# Side-chain chemistry of a minibinder interface with YerC

The site on YerC, an uncharacterized protein from Bacillus subtilis, posed a problem of mixed chemistry. Its helices and an adjoining loop presented aromatic rings, small hydroxyl groups and long charged side chains close together. A binder had to cover this surface while compensating polar groups for the water they lost.

Target sequence: MQIDKLRGKELDQLFNSILSLKDLEECYRFFDDLCTINEIQSLAQRLEVARMLREGNTYHKIETETGASTATISRVKRCLNYGNDAYEMALDRVKETETESSSK

Starting binder sequence: SEEIKKMISLVKKMAANPDVIEALASMSEKDKNEFFNAGYDIATEFFFEVEDAKEELSEEEFEELMALVQDLFSNQMYLASLVDKRKAELKAAQ

A model of the two together, with the target as the first chain:
């Protein structure tokens, strides 16, 4: 992984802080303090692009619905094909949680 | 660059051909999406080939090649828009 170059106390502190968040409201508070609005929107956009690509949506539909550039869509596509399977892992976990909540 | 230009020319010829538009519009939504995504995947490979070669290219050469890659995406999306429009017309006529 390219991120291995950055491993250390500071990055561990960041990820452990994220892991300590208890609910969605705490996520909103943490990321609003940590990030600019543009950074938050970019992260959310890349995740939605990944979700739509896994569903078989076209680049055209994804660009129209998310506003993502073809460069962004291409980078997310490459990550889905050759990355660390983290998009798939996270999206599957979130979808599973939503289904269980709706069933109750 | 010659491969990118050949692909652009092919996509433009398809967009100008009503028989091609009709054939693509008559496909199932799934088959149509697979066709267009195969084309987008080719354009994506060109994008990364140019990006990976950035240090071996002048700024002018890099910009020119990226403009060609973007032109390929734009023409593919234009073709998709024509096909989607025609597909909607066929549904309305049912």
């Amino acid at each position: 992984m390219q991120i291995d170059k950055l491993r250390g106390k500071e990055l561990d502190q960041l990820f452990n802080s994220i892991l300590s968040l208890k609910d969605l409201e705490e996520c909103y508070r943490f990321f609003d303090d940590l990030c600019t609005i543009n950074e938050i929107q970019s992260l959310a956009q890349r995740l939605e692009v990944a979700r739509m690509l896994r569903e078989g949506n076209t680049y055209h539909k994804i660009e129209t619905e998310t506003g993502a550039s073809t460069a962004t869509i291409s980078r997310v596509k490459r990550c889905l094909n050759y990355g660390n399977d983290a998009y798939e892992m996270a999206l599957d976990r979130v979808k599973e949680t939503e289904t269980e909540s709706s069933s109750k | 660059s010659e491969e990118i230009k050949k692909m652009i020319s092919l996509v433009k010829k398809m967009a100008a051909n009503p028989d091609v538009i009709e054939a693509l519009a008559s496909m199932s939504e799934k088959d149509k999406n697979e066709f267009f995504n195969a084309g987008y995947d080719i354009a994506t490979e060109f994008f990364f080939e140019v990006e990976d070669a950035k240090e071996e290219l002048s700024e002018e050469e890099f910009e020119e090649l990226m403009a060609l890659v973007q032109d390929l995406f734009s023409n593919q999306m234009y073709l998709a828009s024509l096909v989607d429009k025609r597909k909607a017309e066929l549904k309305a006529a049912q």

The 94-residue minibinder met the site with helices 3 and 4. Each candidate was made from the best design so far, called the parent, and compared with it; all swaps were in the binder. Both the structures and the changes in binding were computed, not measured.

## The nonpolar contacts of helices 3 and 4

The first candidate combined F47L, D52E and M77K, and its predicted binding was far weaker than the parent's. On helix 3, F47 had lain against target A71, S74 and R75, and D52 had paired with target R78. On helix 4, M77 had covered target Y59, H60, E63 and T70. No reliable complex emerged, and no single swap could be blamed.

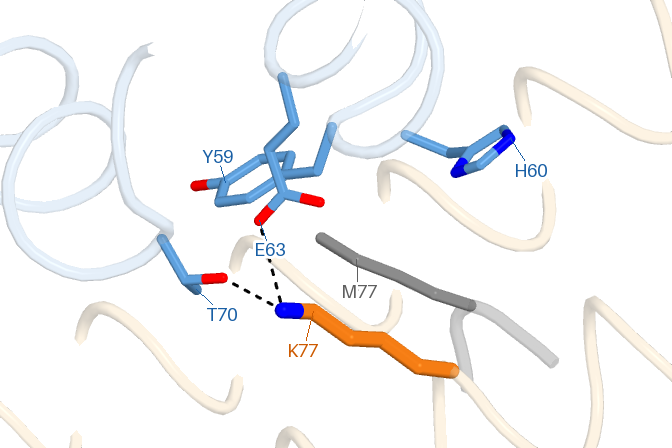
M77K is shown with target Y59, H60, E63 and T70, the old side chain in gray, the new in orange and the target residues in blue. The close-ups each come from a single predicted structure, whose polar contacts are dashed; some don't hold up in repeat predictions, and the text doesn't count them.

Computationally, the candidate carrying M77Y bound comparably to the parent, which was retained. The tyrosine stayed against target Y59 and H60 and hydrogen-bonded to target T70, but left target E63. Binder Q70 lost its own bond to that threonine, and binder D41 traded a salt bridge with target K77 for a hydrogen bond to target Y59. Gains and losses may have cancelled.

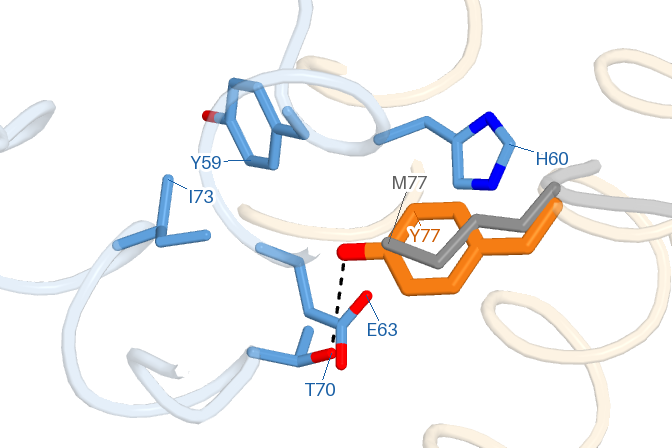
M77Y is shown with target Y59, H60, E63, T70 and I73.

Following F47L alone, the binder was expected to hold the target less tightly. Leucine preserved hydrophobicity, but perhaps could not reproduce the broad, flat face that phenylalanine offered to target A71, S74 and R75. Its own contacts remained uncertain.

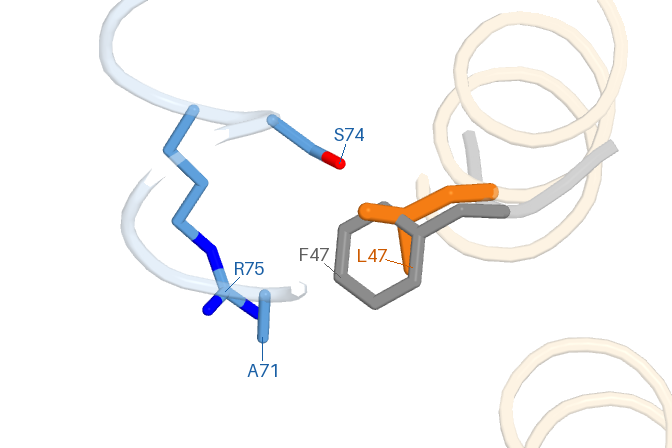
F47L is shown with target A71, S74 and R75.

F47Y was predicted to be a setback. Tyrosine kept the ring and added only a hydroxyl, so aromaticity alone seemed insufficient. The space beside target A71 and R75 may not have suited extra length or polarity, although there was no dependable structure to confirm this.

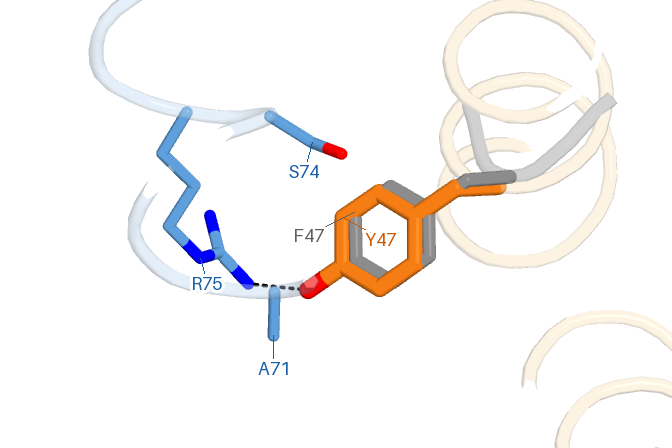
F47Y is shown with target A71, S74 and R75.

Adding F48E weakened the modelled binding. This neighbouring phenylalanine had rested on target S74, R75 and R78. Glutamate might seem a natural partner for arginines, but they also offer flat guanidinium groups and hydrocarbon stems, which a ring probably covered better. The glutamate could not be placed with confidence.

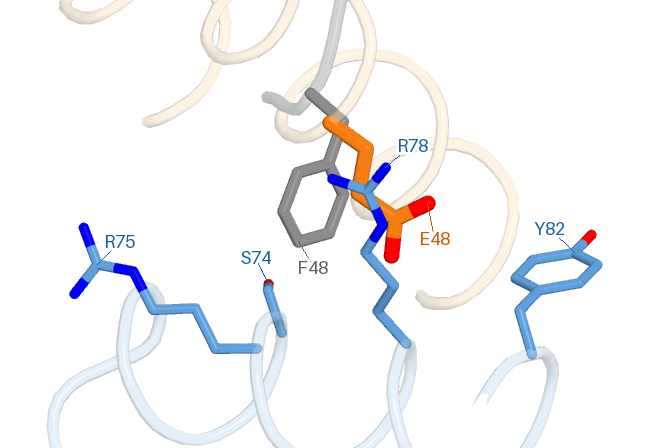
F48E is shown with target S74, R75, R78 and Y82.

## The central hydroxyls and their surroundings

Relative to the parent, T44S was predicted to bind better, and it became the new parent. On helix 3, serine preserved threonine's hydrogen bonds to target Y59 and S74 but no longer pressed against the latter. Binder D41 gained a hydrogen bond to target Y59, while binder D52 lost its bridge to target R78. Removing the methyl group may have let the hydroxyl network settle with less crowding.

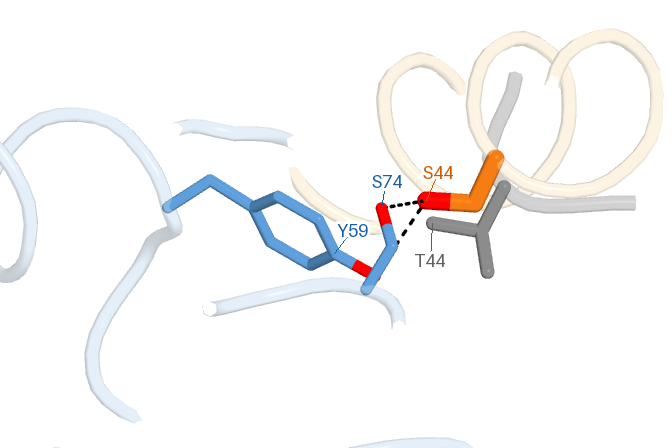
T44S is shown with target Y59 and S74.

The next candidate carried F47Q, and its computed binding was far weaker than that of the parent. An amide replaced the ring lying on target A71 and R75, and the binding geometry became uncertain. As with leucine and tyrosine, the result suggested that this patch needed both the shape and the nonpolar character of phenylalanine.

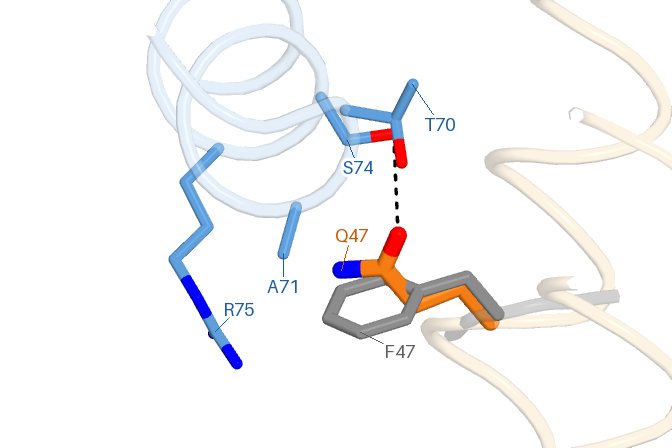
F47Q is shown with target T70, A71, S74 and R75.

In the calculations, the binder carrying V69I, Q70E and A88K on helix 4 compared unfavorably with the parent. Binder positions 69 and 88 had no persistent target contact before or after. Q70 had hydrogen-bonded to target T70, whereas glutamate, which lacks the amide's donor group, found no steady partner. Binder M77 also left target E63. The lost hydrogen bond was a plausible cause, though Q70E was not isolated.

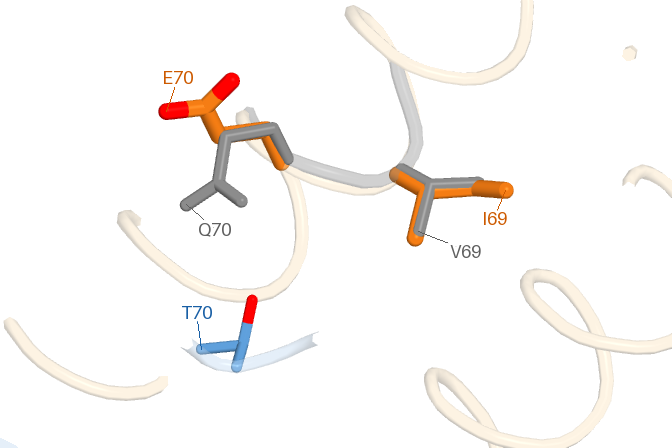
Q70E and V69I are shown with target T70.

Following D41S, M77K and A80E, the binder was expected to bind about as tightly as the parent, and the swaps were not kept. Binder S41 hydrogen-bonded to target K77, giving up aspartate's salt bridge there and its bond to target Y59. The new lysine paired with target E63 but left target Y59 and T70. Binder E80 kept alanine's contact with target H60 and also reached target T58 with a hydrogen bond. The new polar contacts may have offset the losses.

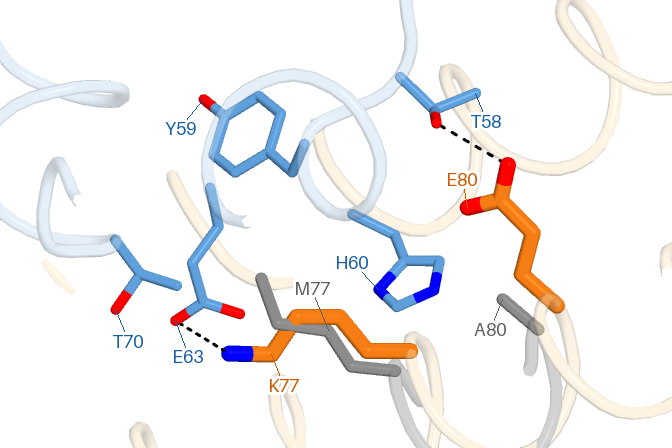
M77K and A80E are shown with target T58, Y59, H60, E63 and T70.

Together, F48N, Q70E and M77K were a predicted setback. Asparagine hydrogen-bonded to the backbone of target S74 and still touched target R78, but did not cover target R75 as the ring had. The glutamate again lacked the bond to target T70, and lysine replaced methionine's broad packing with a salt bridge to target E63. Polar gains apparently failed to repay what was lost.

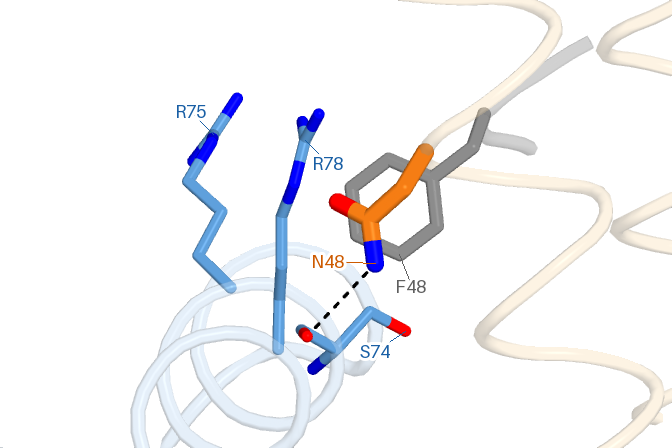
F48N is shown with target S74, R75 and R78.

Adding N33S, S44W and F48Q made computed binding much weaker. These helix 3 swaps shortened a side chain resting on target T58, put a bulky indole where serine had bonded to target Y59 and S74, and removed a ring from the target arginines. Any of them could have contributed, and no trustworthy arrangement of the chains was obtained.

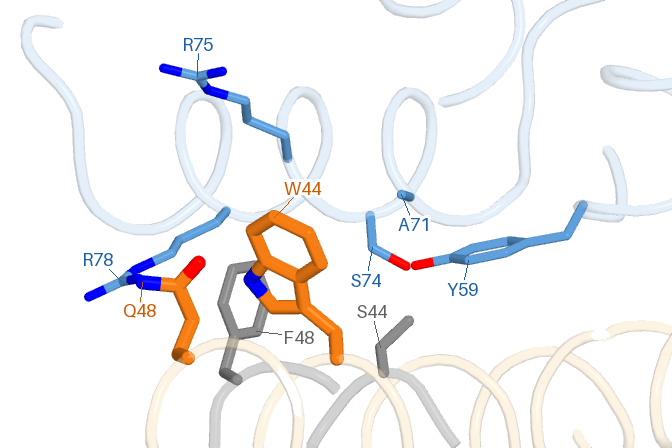
S44W and F48Q are shown with target Y59, A71, S74, R75 and R78.

## Around target Y59 and H60

Relative to the parent, M77K alone was predicted to bind far worse. The complex was too uncertain to interpret, but putting a charge where methionine had covered target Y59, H60 and T70 probably cost both packing and hydration. The same swap had been tolerated alongside D41S and A80E, so its cost seemed to depend on the surrounding residues.

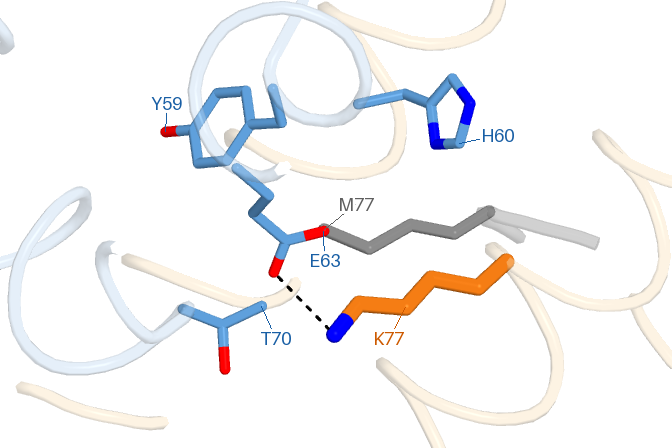
M77K is shown with target Y59, H60, E63 and T70.

The D41E candidate had modelled binding on par with the parent's and was not carried forward. The longer acid kept the salt bridge to target K77, though both it and binder S44 lost their hydrogen bonds to target Y59. Binder N37 shifted from the backbone of target N57 and Y59 to that of target G56. With the charge pair intact, this network appeared to tolerate some rearrangement.

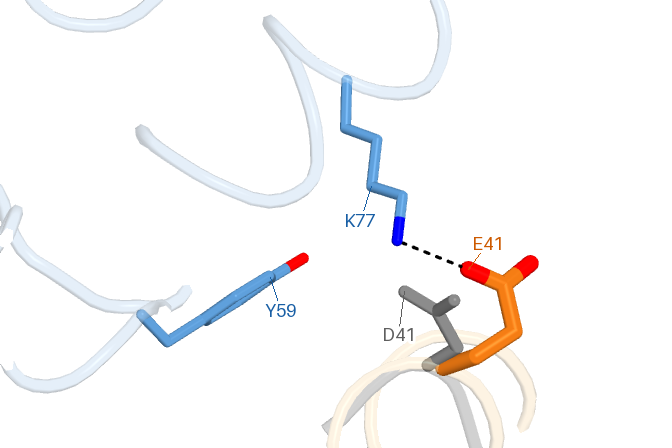
D41E is shown with target Y59 and K77.

Computationally, the binder carrying S44Y bound very unfavorably compared with the parent. Tyrosine retained a hydroxyl, but presumably held it too far out to reproduce serine's bonds to target Y59 and S74. No convincing bound structure was found, yet crowding would also fit the preference for serine over threonine and the result for the tryptophan-containing candidate.

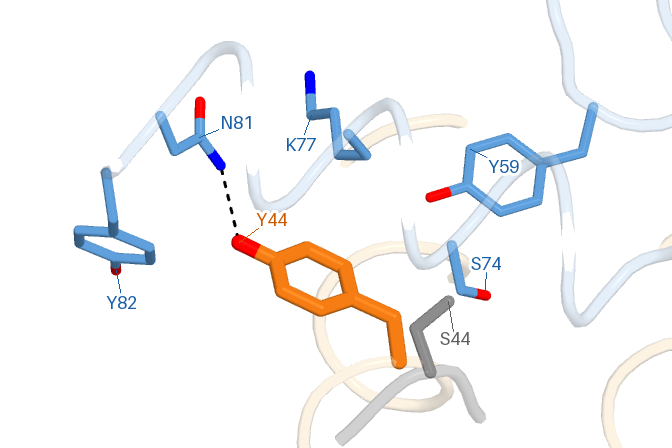
S44Y is shown with target Y59, S74, K77, N81 and Y82.

Following M77Y, now on the parent containing S44, the binder was expected to bind slightly more tightly, and this swap was kept. Tyrosine covered target Y59, H60, E63 and T70, as methionine had, and this time displaced no contacts elsewhere. Its ring may have fitted the target's aromatic side chains a little better. The contrast with its earlier neutral result suggested a modest dependence on binder position 44.

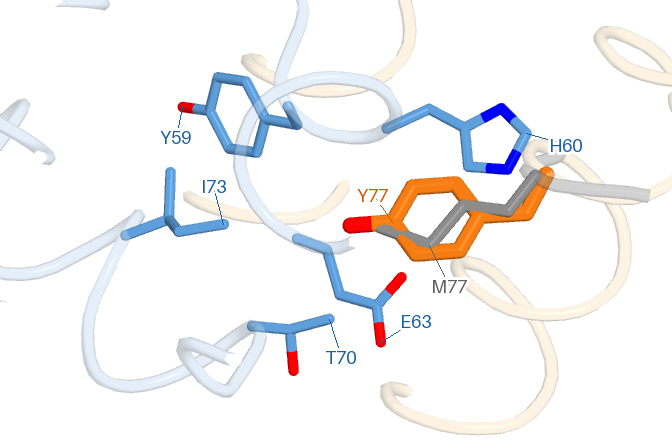
M77Y is shown with target Y59, H60, E63, T70 and I73.

S81Y was likely a setback for predicted binding. This helix 4 serine had only grazed target H60, and tyrosine made no lasting contact with the target. Binder Y40 also lost contact with that histidine, so the added bulk may have disturbed its neighbours without contributing any packing.

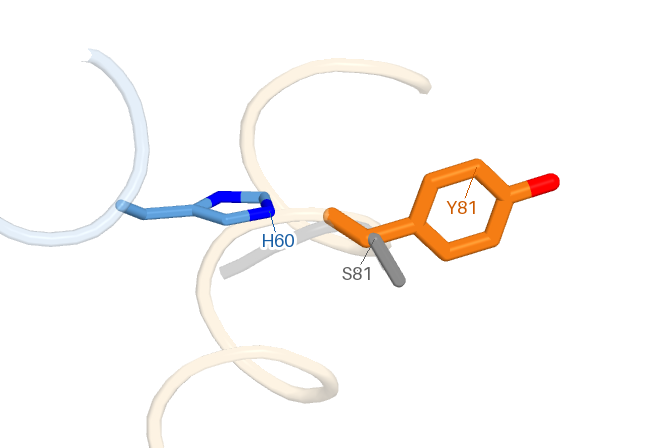
S81Y is shown with target H60.

## The arginine patch and the loop-facing side

Adding D52E made essentially no difference to computed binding, and the parent stood. Aspartate had no steady partner in this parent, whereas glutamate, one methylene longer, formed a salt bridge with target R78. The attraction may have only just repaid the cost of ordering and partly dehydrating flexible, charged side chains.

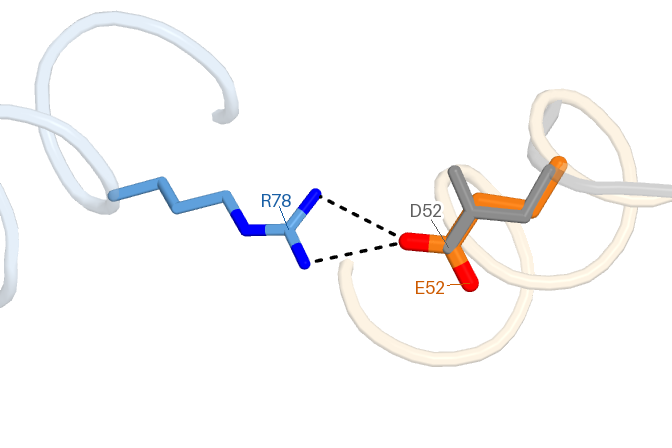
D52E is shown with target R78.

Relative to the parent, the candidate with Y40V, F47I and Q70K was predicted to bind far worse. Smaller, branched side chains replaced the ring lying on target Y59 and H60 and the ring on target A71, S74 and R75, while lysine replaced the amide bonded to target T70. Lost aromatic packing was a reasonable explanation, but the new contacts were unresolved and the effects could not be separated.

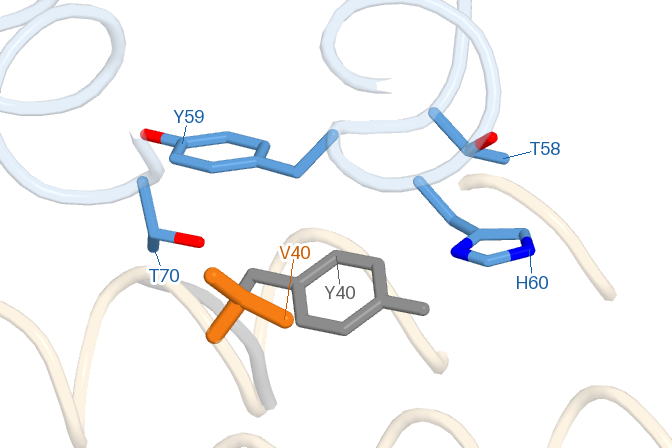
Y40V is shown with target T58, Y59, H60 and T70.

For the candidate combining D52E, A80E and K87R, predicted binding was far stronger than the parent's, and all three swaps were kept. Binder E52 bridged to target R78, while binder position 87 still had no steady contact. Binder E80 retained alanine's contact with target H60 and added packing and a hydrogen bond at target T58. Binder N33 gained a bond to the backbone of target G56, although binder Y40 left target H60 and binder Y77 left target T70. Since D52E alone had been neutral, a firmer hold on the loop through E80 was a plausible explanation, but A80E was never tested alone.

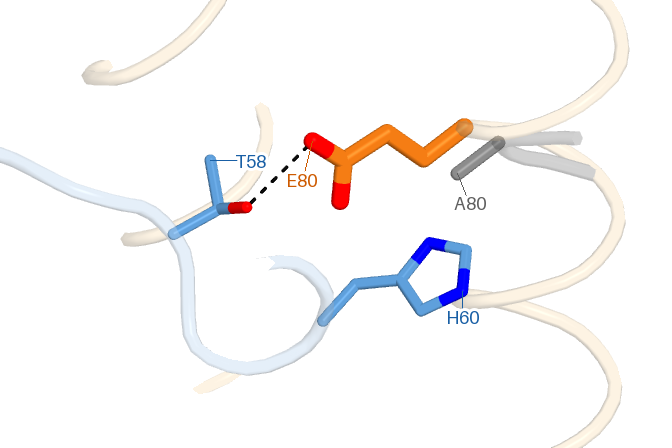
A80E is shown with target T58 and H60.

## The interface as a whole

The best design carried T44S, D52E, M77Y, A80E and K87R. Its interface was modelled with confidence, and its predicted binding was far better than that of the starting design.

Final binder sequence: SEEIKKMISLVKKMAANPDVIEALASMSEKDKNEFFNAGYDIASEFFFEVEEAKEELSEEEFEELMALVQDLFSNQYYLESLVDKRRAELKAAQ

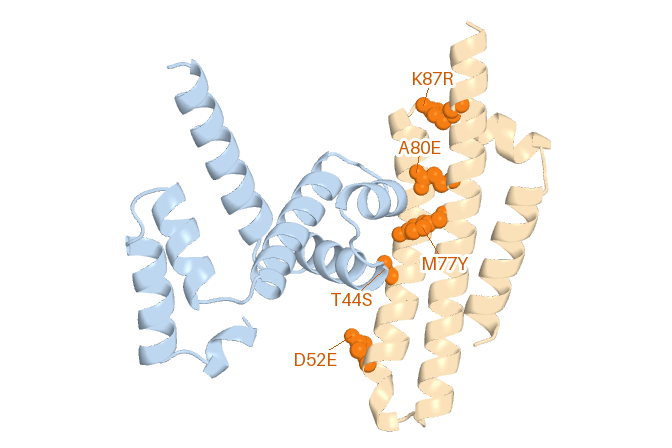
The final complex is shown with the target in pale blue, the binder in pale orange and the side chains that differ from the start as orange spheres.

The predictions favored a small hydrogen-bonding residue flanked by aromatic packing. Serine suited binder position 44, facing target Y59 and S74. Phenylalanine was preferred at binder positions 47 and 48, against target A71, R75 and R78. Binder position 77 favored a large uncharged side chain, with tyrosine slightly ahead of methionine once S44 was present, joining binder Y40 and F73 around target Y59.

Around this core, the favored design held the target loop with binder N33, N37 and E80, and target T70 with the amide of binder Q70. Acids at binder positions 41, 51 and 52 met target K77, R75 and R78, although an added salt bridge did not by itself ensure a predicted gain. The predictions argued against bulk at binder positions 44 and 81, replacing F47 even with similar residues, polar substitutes for F48, and lysine at binder position 77 without compensating changes.